# Fitting an antibody to an acidic site on a Rhodococcus protein

How can an antibody grip a surface where acidic side chains lie beside small hydrophobic ones? Burying a carboxylate costs it the surrounding water, so it needs a polar partner, while the nonpolar patches need a close fit. The DUF7572 domain-containing protein from an unclassified Rhodococcus posed this problem for an antibody Fv. All structures and outcomes here were computed, and none was checked by experiment.

Target sequence: MPTATLIEESMSWWQPGTNLYRLSKPLDGHEWIAISVPQNAYDSDATVHPSTAYGASVADHDGNGLVPLRRYPDLTHAETLLAIGYEVTDGTYS

Starting antibody: VH: EVKLLESGPGLVQPSQTLSLTCTVSGFSDPLSGASWVRQPPGKGLEWIAAIYRYGKTEYNSALKSRLSINRDTSKSQVFLKMNSLQTEDTAIYFCTRRDIELSYVYWGPGTMVTVSS VL: DIQMTQSPPSLSASLGDKVTITCQASQDILMLLAWYQQKPGKAPRQLIRYASPLSLGTPSRFSGSGSGRDFSFSISNVASEDIASYYCLQSDNGYTFGAGTKLEIK

Backbone model:
Amino acid sequence: MPTATLIEESMSWWQPGTNLYRLSKPLDGHEWIAISVPQNAYDSDATVHPSTAYGASVADHDGNGLVPLRRYPDLTHAETLLAIGYEVTDGTYS
Amino acid sequence: EVKLLESGPGLVQPSQTLSLTCTVSGFSDPLSGASWVRQPPGKGLEWIAAIYRYGKTEYNSALKSRLSINRDTSKSQVFLKMNSLQTEDTAIYFCTRRDIELSYVYWGPGTMVTVSS
Amino acid sequence: DIQMTQSPPSLSASLGDKVTITCQASQDILMLLAWYQQKPGKAPRQLIRYASPLSLGTPSRFSGSGSGRDFSFSISNVASEDIASYYCLQSDNGYTFGAGTKLEIK
Repeated sequence: MPTATLIEESMSWWQPGTNLYRLSKPLDGHEWIAISVPQNAYDSDATVHPSTAYGASVADHDGNGLVPLRRYPDLTHAETLLAIGYEVTDGTYS
Repeated sequence: EVKLLESGPGLVQPSQTLSLTCTVSGFSDPLSGASWVRQPPGKGLEWIAAIYRYGKTEYNSALKSRLSINRDTSKSQVFLKMNSLQTEDTAIYFCTRRDIELSYVYWGPGTMVTVSS
Repeated sequence: DIQMTQSPPSLSASLGDKVTITCQASQDILMLLAWYQQKPGKAPRQLIRYASPLSLGTPSRFSGSGSGRDFSFSISNVASEDIASYYCLQSDNGYTFGAGTKLEIK
């Protein structure tokens, strides 16, 4: 099963609840993704966005940097990773 | 510990509106996702509606025009309303609640609804 | 809408057998597939979520695999308490149950 390594938790320049992950197998060609899990009442969807290694947003193939690769209602970060086929791993060794 | 219980009218006539209530006890997350699933006698399971943590709803597309799912979090209740009942709506109706901490879905025992003139 | 094709519709097995049930989705649903058991006269119980992880209280003789469009569910060492109907459920876009598989013991 491909792995996702947590790189940055709660990135302040994204919406609250956004974590950065490095993927052992690219998702739609992206080695880094940001997963947002909303913490408020106006949006309950977990979203998966492409990212750089430093947590910057990346445009999709049509140049739309705000369109998520995936969107799932009512999932946690861990559940979203399972849904897209990844398991979280301890990145203590490089 | 966690218990879900559906309640409803039992017998209703065609064209009437079905109102079901799911009450949960022993559950610590009043905003957890909930859904309704039905099963006609002798047949398979059919998902019909969900309500998510922050109030977003989703409906089975074939039934959407007749459905409404709502909740009252202060009373730990989830409601289903289905308009324009027909005999084909005869089924056991189950409610479900998701426990995020356990990554598990609890089911009630179901309530039988018979639509007959 | 996503269609779920579950096979077979029924199975007859001897105690101790291994049985396998499959579900095929009409489109890629990644890992968003669960397996449910419903014993006669009872509510369904979730056995497996996200294609392979066992849900709370699921015995280890149950297993699931697959991704994308093709998924399998297996019971090794079938026991009399496994007499039930089994359903897959996709949750990628809406919710769709497979038609179910009834397991009987010979």

Numbering runs sequentially along each chain. At the start, heavy-chain Arg53 and Arg98 paired with target Asp74, Arg98 also reached Glu79, and Lys56 met Asp45. The light chain rested on the target helix around Ala83. Each trial modified the current lead and was compared with it.

## 1. Light-chain M31F

Light-chain Met31, in CDR-L1, lay against target Ala83 and made a backbone-to-backbone hydrogen bond with it. Phenylalanine was predicted to weaken binding. The variant could not be placed reliably on the target, so no contacts were available to explain the loss.

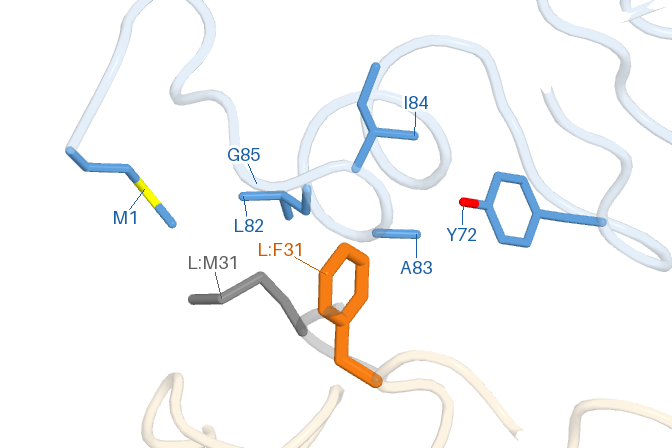
Light-chain M31F near target Ala83, Ile84 and Gly85, with the old side chain gray, the new one orange and target residues blue. Here and below, any dashes link polar atoms that lie close in one sampled model; only those that persist from model to model count as bonds in the text.

## 2. Heavy-chain R98K

In CDR-H3, heavy-chain Arg98 formed salt bridges with target Asp74 and Glu79 and hydrogen-bonded to the Asp74 backbone. The switch to lysine was predicted to be deleterious, and the binding geometry became uncertain. Lysine keeps the charge, but its single amino group probably cannot span the partners served by arginine's broad guanidinium.

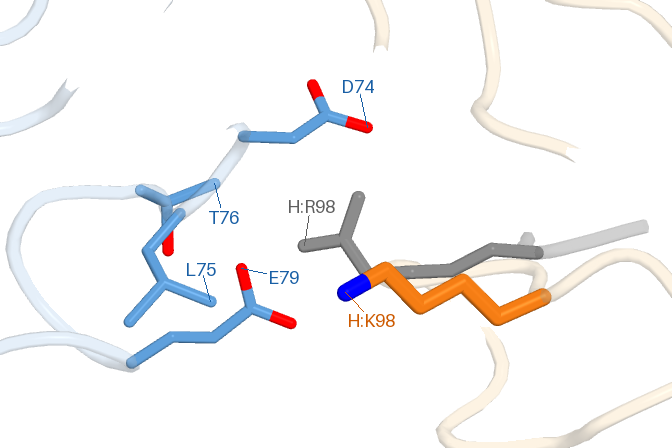
Heavy-chain R98K beside target Asp74 and Glu79.

## 3. Heavy-chain K56A

Heavy-chain Lys56, in CDR-H2, made a salt bridge with target Asp45. Trimming it to alanine was inferior by the score and left no trustworthy model of the complex. Alanine has neither charge nor reach, so the lost ion pair was the likely cause.

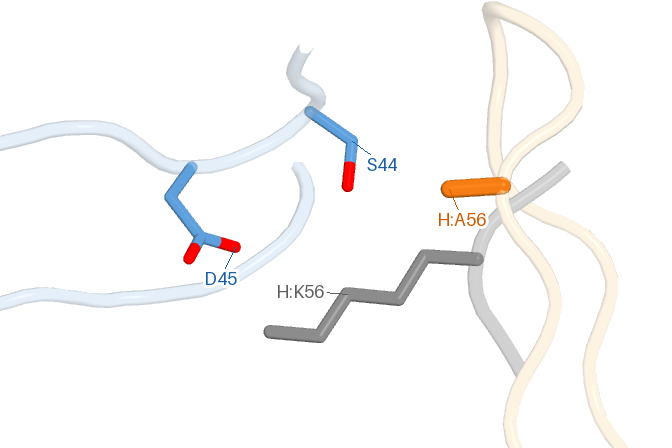
Heavy-chain K56A near target Ser44 and Asp45.

## 4. Light-chain M31I

Isoleucine replaced light-chain Met31, the residue packed and backbone-bonded to target Ala83. The edit was predicted to be damaging. No dependable arrangement emerged, though branching so near the backbone may have crowded that hydrogen bond.

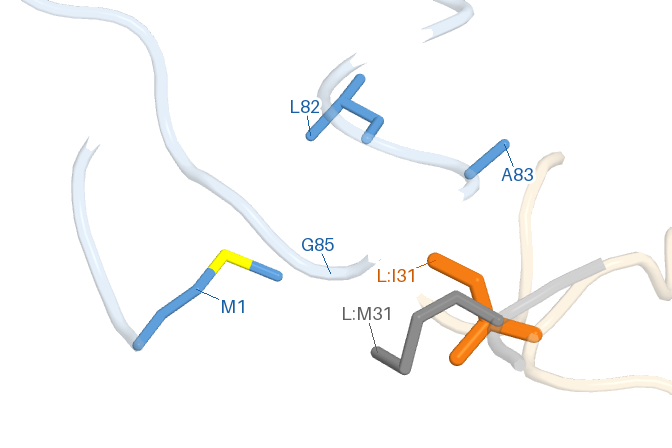
Light-chain M31I near target Leu82, Ala83 and Gly85.

## 5. Heavy-chain Y54F / light-chain L32F

Heavy-chain Tyr54, in CDR-H2, covered target Asn40, Ala41 and Ser44, while light-chain Leu32 sat against Tyr72 and Ala83. Phenylalanine at both positions was predicted to weaken binding, and the docking was unresolved. The missing hydroxyl at 54, the added bulk at 32, or both could have been responsible.

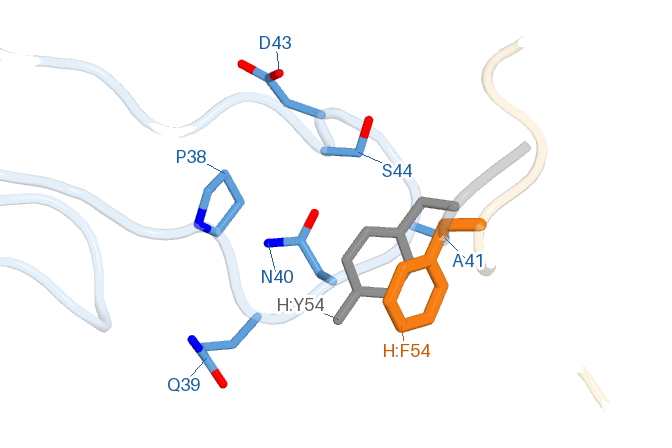
Heavy-chain Y54F beside target Asn40, Ala41 and Ser44.

## 6. Light-chain D92Y

Light-chain Asp92, in CDR-L3, only grazed target Tyr72. Tyrosine here was inferior by the score. With the complex poorly defined, the cause stayed open, but even a marginal position need not have room for a ring.

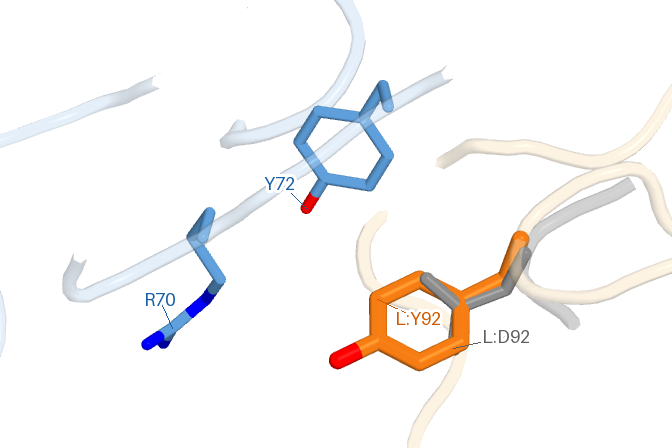
Light-chain D92Y near target Arg70 and Tyr72.

## 7. Heavy-chain R98Y

Tyrosine took the place of heavy-chain Arg98, which linked target Asp74 and Glu79. This was predicted to be deleterious and gave no credible placement. A neutral phenol cannot form salt bridges, and together with the lysine result this suggested that both arginine's charge and its shape mattered.

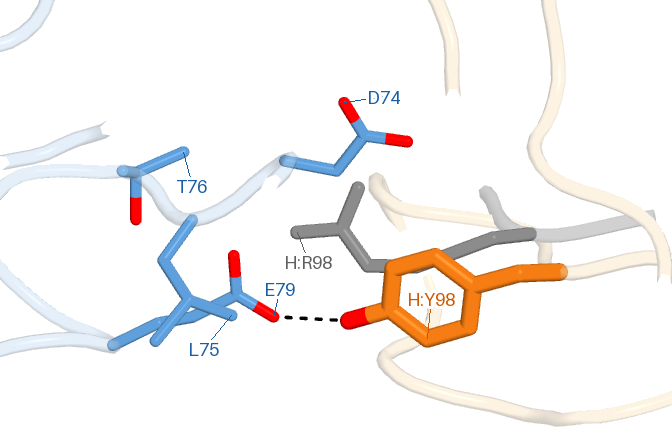
Heavy-chain R98Y beside target Asp74 and Glu79.

## 8. Light-chain Y50F

Light-chain Tyr50, in CDR-L2, rested on target Glu79, Leu82 and Ala83. Removing its hydroxyl was predicted to strengthen binding, and the variant became the current lead. Phe50 kept the same partners, and neighboring light-chain Arg49 gained a salt bridge with Glu79. A plain ring may have suited this largely nonpolar patch while letting the arginine approach.

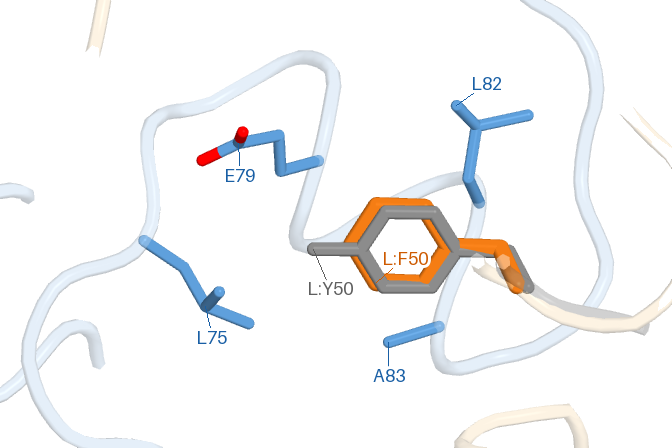
Light-chain Y50F against target Glu79, Leu82 and Ala83.

## 9. Light-chain L30E

In the current lead, light-chain Leu30 of CDR-L1 merely brushed target Arg70, Tyr72, Ala83 and Ile84. Glutamate was predicted to be beneficial and was carried forward. Glu30 formed a salt bridge with Arg70 and a hydrogen bond to Tyr72. Loose hydrophobic contact had apparently been traded for specific pairing at a basic spot on an otherwise acidic site.

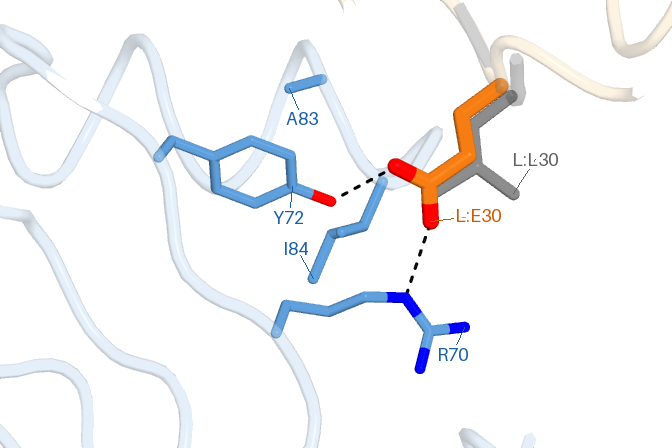
Light-chain L30E near target Arg70 and Tyr72.

## 10. Heavy-chain Y54L / light-chain E30K

Heavy-chain Tyr54 lay along target Gln39, Asn40, Ala41 and Ser44, and light-chain Glu30 held Arg70 and Tyr72. Changing them to leucine and lysine, respectively, was predicted to weaken binding greatly. The variant had no convincing fit. Lys30 would face a like charge in Arg70, and Leu54 would cover less loop, but their effects could not be separated.

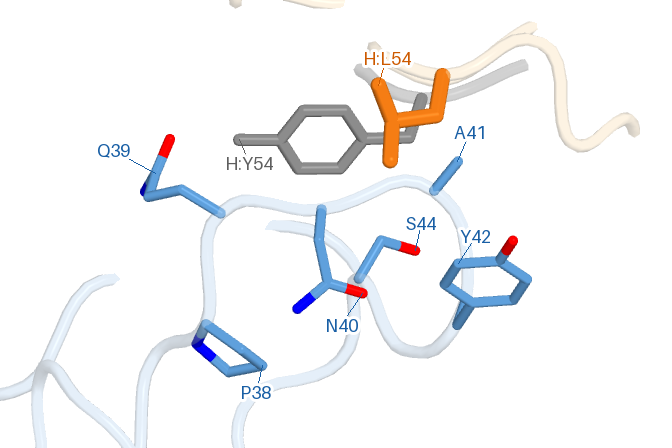
Heavy-chain Y54L beside target Gln39, Asn40, Ala41 and Ser44.

## 11. Light-chain M31F

Light-chain Met31 still had its packing and backbone hydrogen bond with target Ala83, now in a design carrying Phe50 and Glu30. In this setting phenylalanine was predicted to be advantageous, and it joined the current lead. Phe31 kept the hydrogen bond and extended the packing to Ile84 and Gly85. The same edit had lost in trial 1, so the intervening changes perhaps steadied the light chain enough for the ring to settle.

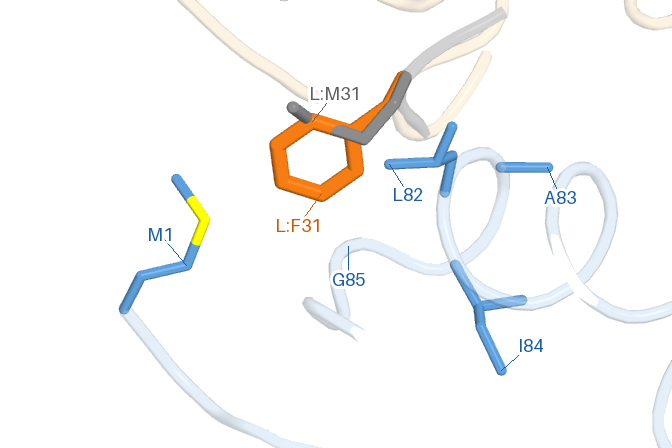
Light-chain M31F near target Ala83, Ile84 and Gly85.

## 12. Heavy-chain I100R

Heavy-chain Ile100, in CDR-H3, made only glancing contact with target Thr76. Arginine was predicted to be neutral and was not kept. It packed against Thr76 and formed a salt bridge with Asp74, but heavy-chain Arg98 lost its packing on Asp74. The gain and loss may have cancelled.

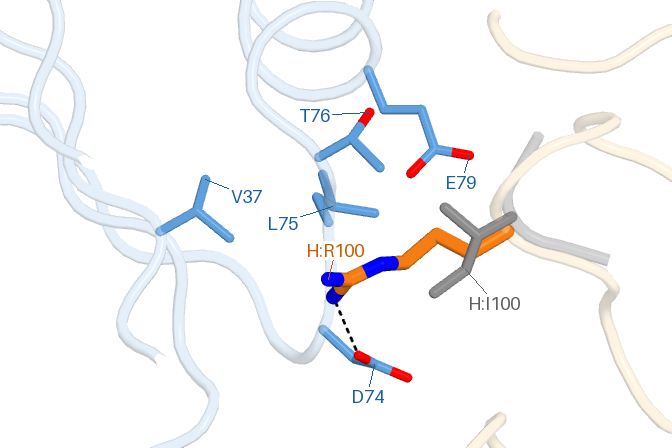
Heavy-chain I100R near target Asp74 and Thr76.

## 13. Heavy-chain L102T

Heavy-chain Leu102, also in CDR-H3, had no persistent contact with the target. Threonine was predicted to be tolerated, without a gain, so the current lead stood. Thr102 found no steady partner either, which probably explained the tie, although heavy-chain Arg98 again lost its packing on target Asp74.

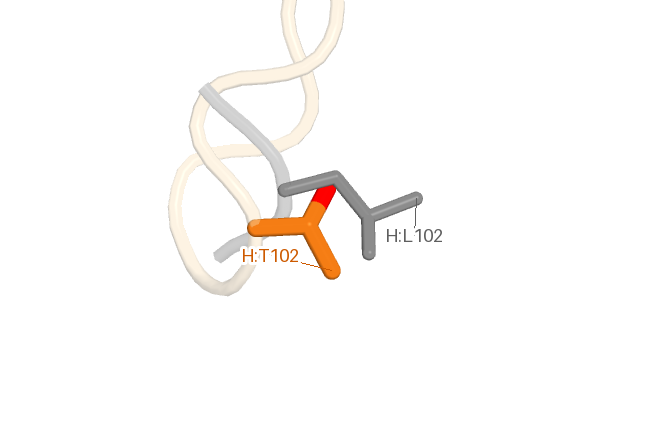
Heavy-chain L102T, with no target residue close enough to draw.

## 14. Light-chain F31P

Light-chain Phe31 covered target Ala83, Ile84 and Gly85 and was backbone-bonded to Ala83. Proline was predicted to be damaging. Pro31 touched Tyr72 and Ala83, but the hydrogen bond vanished, plausibly because proline has no backbone NH to donate. The antibody also seemed to shift: light-chain Phe50 and Pro53 gained packing on target Leu75 and Leu82, while heavy-chain Tyr52 lost Pro73 and Tyr54 lost Pro38 and Ala41.

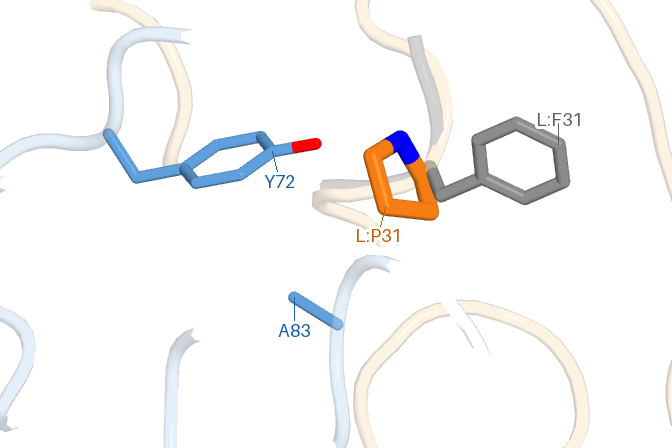
Light-chain F31P near target Tyr72 and Ala83.

## 15. Heavy-chain V105I

Heavy-chain Val105, late in CDR-H3, made no lasting target contact. Lengthening it to isoleucine was about level by the score and was not adopted. Ile105 also stayed clear, so the extra carbon presumably had nothing on the target to engage.

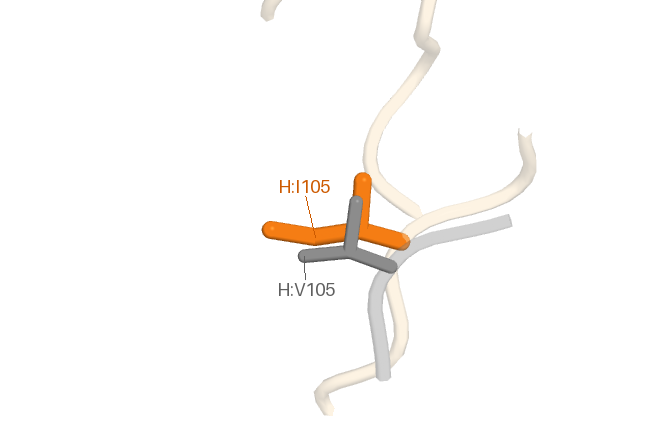
Heavy-chain V105I, with no target residue near enough to show.

## 16. Heavy-chain Y54Q/S103D

Heavy-chain Tyr54 hydrogen-bonded to the backbone of target Pro38 and lay across Pro38, Asn40, Ala41 and Ser44. Heavy-chain Ser103, in CDR-H3, hydrogen-bonded to Glu79. The glutamine and aspartate pair was inferior by the score. Gln54 retained only Ala41 and Ser44, Asp103 put a negative charge beside Glu79, and heavy-chain Arg98 lost its packing on Asp74. Reduced coverage and repulsion were both plausible causes.

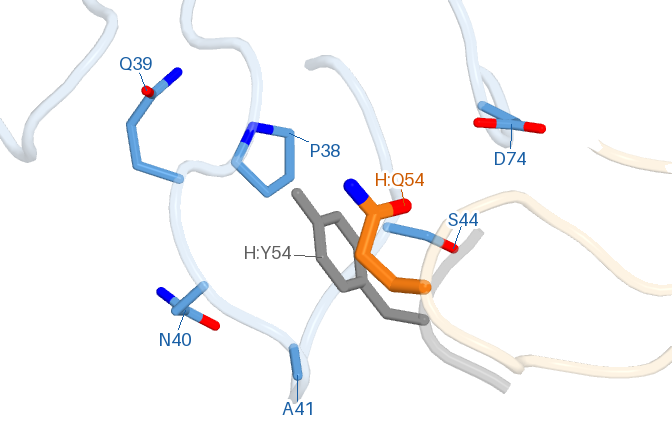
Heavy-chain Y54Q near target Pro38, Asn40, Ala41 and Ser44.

## 17. Heavy-chain G33S/I100R

Heavy-chain Gly33, in CDR-H1, scarcely reached target Asp74, and heavy-chain Ile100 just skimmed Thr76. Together, serine and arginine were predicted to strengthen binding, and both entered the current lead. Ser33 hydrogen-bonded to Asp74, while Arg100 formed a salt bridge with it and packed on Asp74 and Thr76. Heavy-chain Arg53 regained its salt bridge to Asp74 and light-chain Phe50 reached Leu75, though heavy-chain Tyr52 and Tyr54 gave up some packing.

Since I100R alone had been neutral, the gain probably came from Ser33 or from the pair jointly satisfying the carboxylate. G33S was never tried alone.

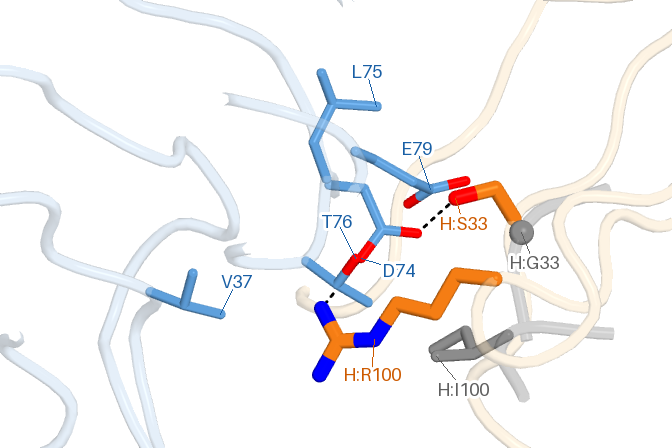
Heavy-chain G33S/I100R near target Asp74, Thr76 and Glu79.

## 18. Heavy-chain Y54R

Heavy-chain Tyr54 now hydrogen-bonded to the backbone of target Asn40 and rested on Ala41, Tyr42 and Ser44. Arginine was predicted to be deleterious. Arg54 bonded to the Asn40 and Ala41 backbones and extended its packing to Asp43, yet heavy-chain Lys56 lost its salt bridge with Asp45. As with K56A, losing that pair may have been costly, here outweighing the added contacts.

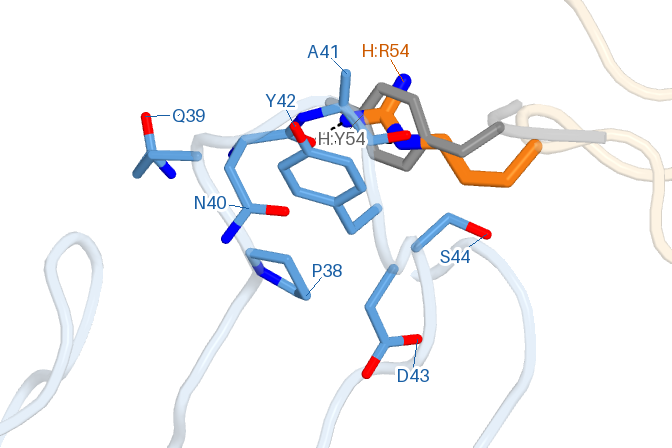
Heavy-chain Y54R along the target loop from Asn40 to Ser44.

## What the predictions favor

The best design came from trial 17 and carried heavy-chain G33S/I100R and light-chain L30E/M31F/Y50F. It was far superior to the start by the score, with a confidently modelled interface.

Final antibody: VH: EVKLLESGPGLVQPSQTLSLTCTVSGFSDPLSSASWVRQPPGKGLEWIAAIYRYGKTEYNSALKSRLSINRDTSKSQVFLKMNSLQTEDTAIYFCTRRDRELSYVYWGPGTMVTVSS VL: DIQMTQSPPSLSASLGDKVTITCQASQDIEFLLAWYQQKPGKAPRQLIRFASPLSLGTPSRFSGSGSGRDFSFSISNVASEDIASYYCLQSDNGYTFGAGTKLEIK

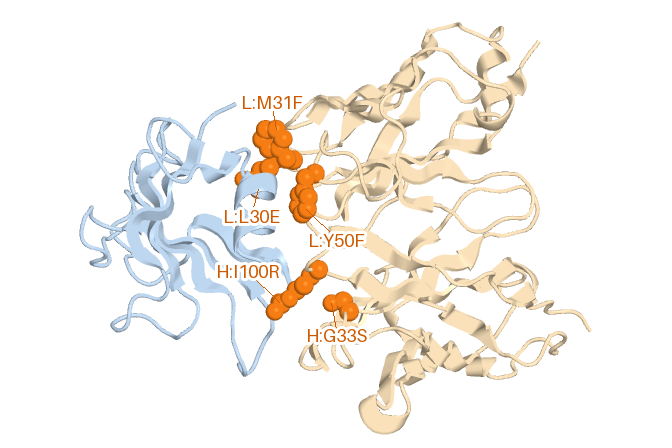
The final complex, with the target pale blue, the antibody pale orange and side chains that differ from the start as orange spheres.

On the heavy chain, the predictions favored surrounding target Asp74 with cations and hydrogen-bond donors: Arg53, Arg98, Arg100 and Ser33. Position 98 called for arginine, which also reached target Glu79 alongside the small, neutral Ser103. Lys56 answered target Asp45, and Tyr52 rested on Pro73. Tyr54 covered the target's Asn40 to Ser44 loop, and no variant replacing it did as well, although only arginine was tried alone.

On the light chain, they favored an acid at 30 for target Arg70 and Tyr72, and nonpolar side chains around target Ala83: Leu32, Phe50 and, once Glu30 and Phe50 were present, Phe31 with its backbone hydrogen bond intact.

They argued against proline or isoleucine at light-chain 31, tyrosine at light-chain 92, and edits that break the bridge from heavy-chain Lys56 to target Asp45. Like charges facing target Arg70 or Glu79 were suspect too, though seen only in paired edits. Changes at heavy-chain 102 and 105, which lacked steady target contact, offered no predicted gain.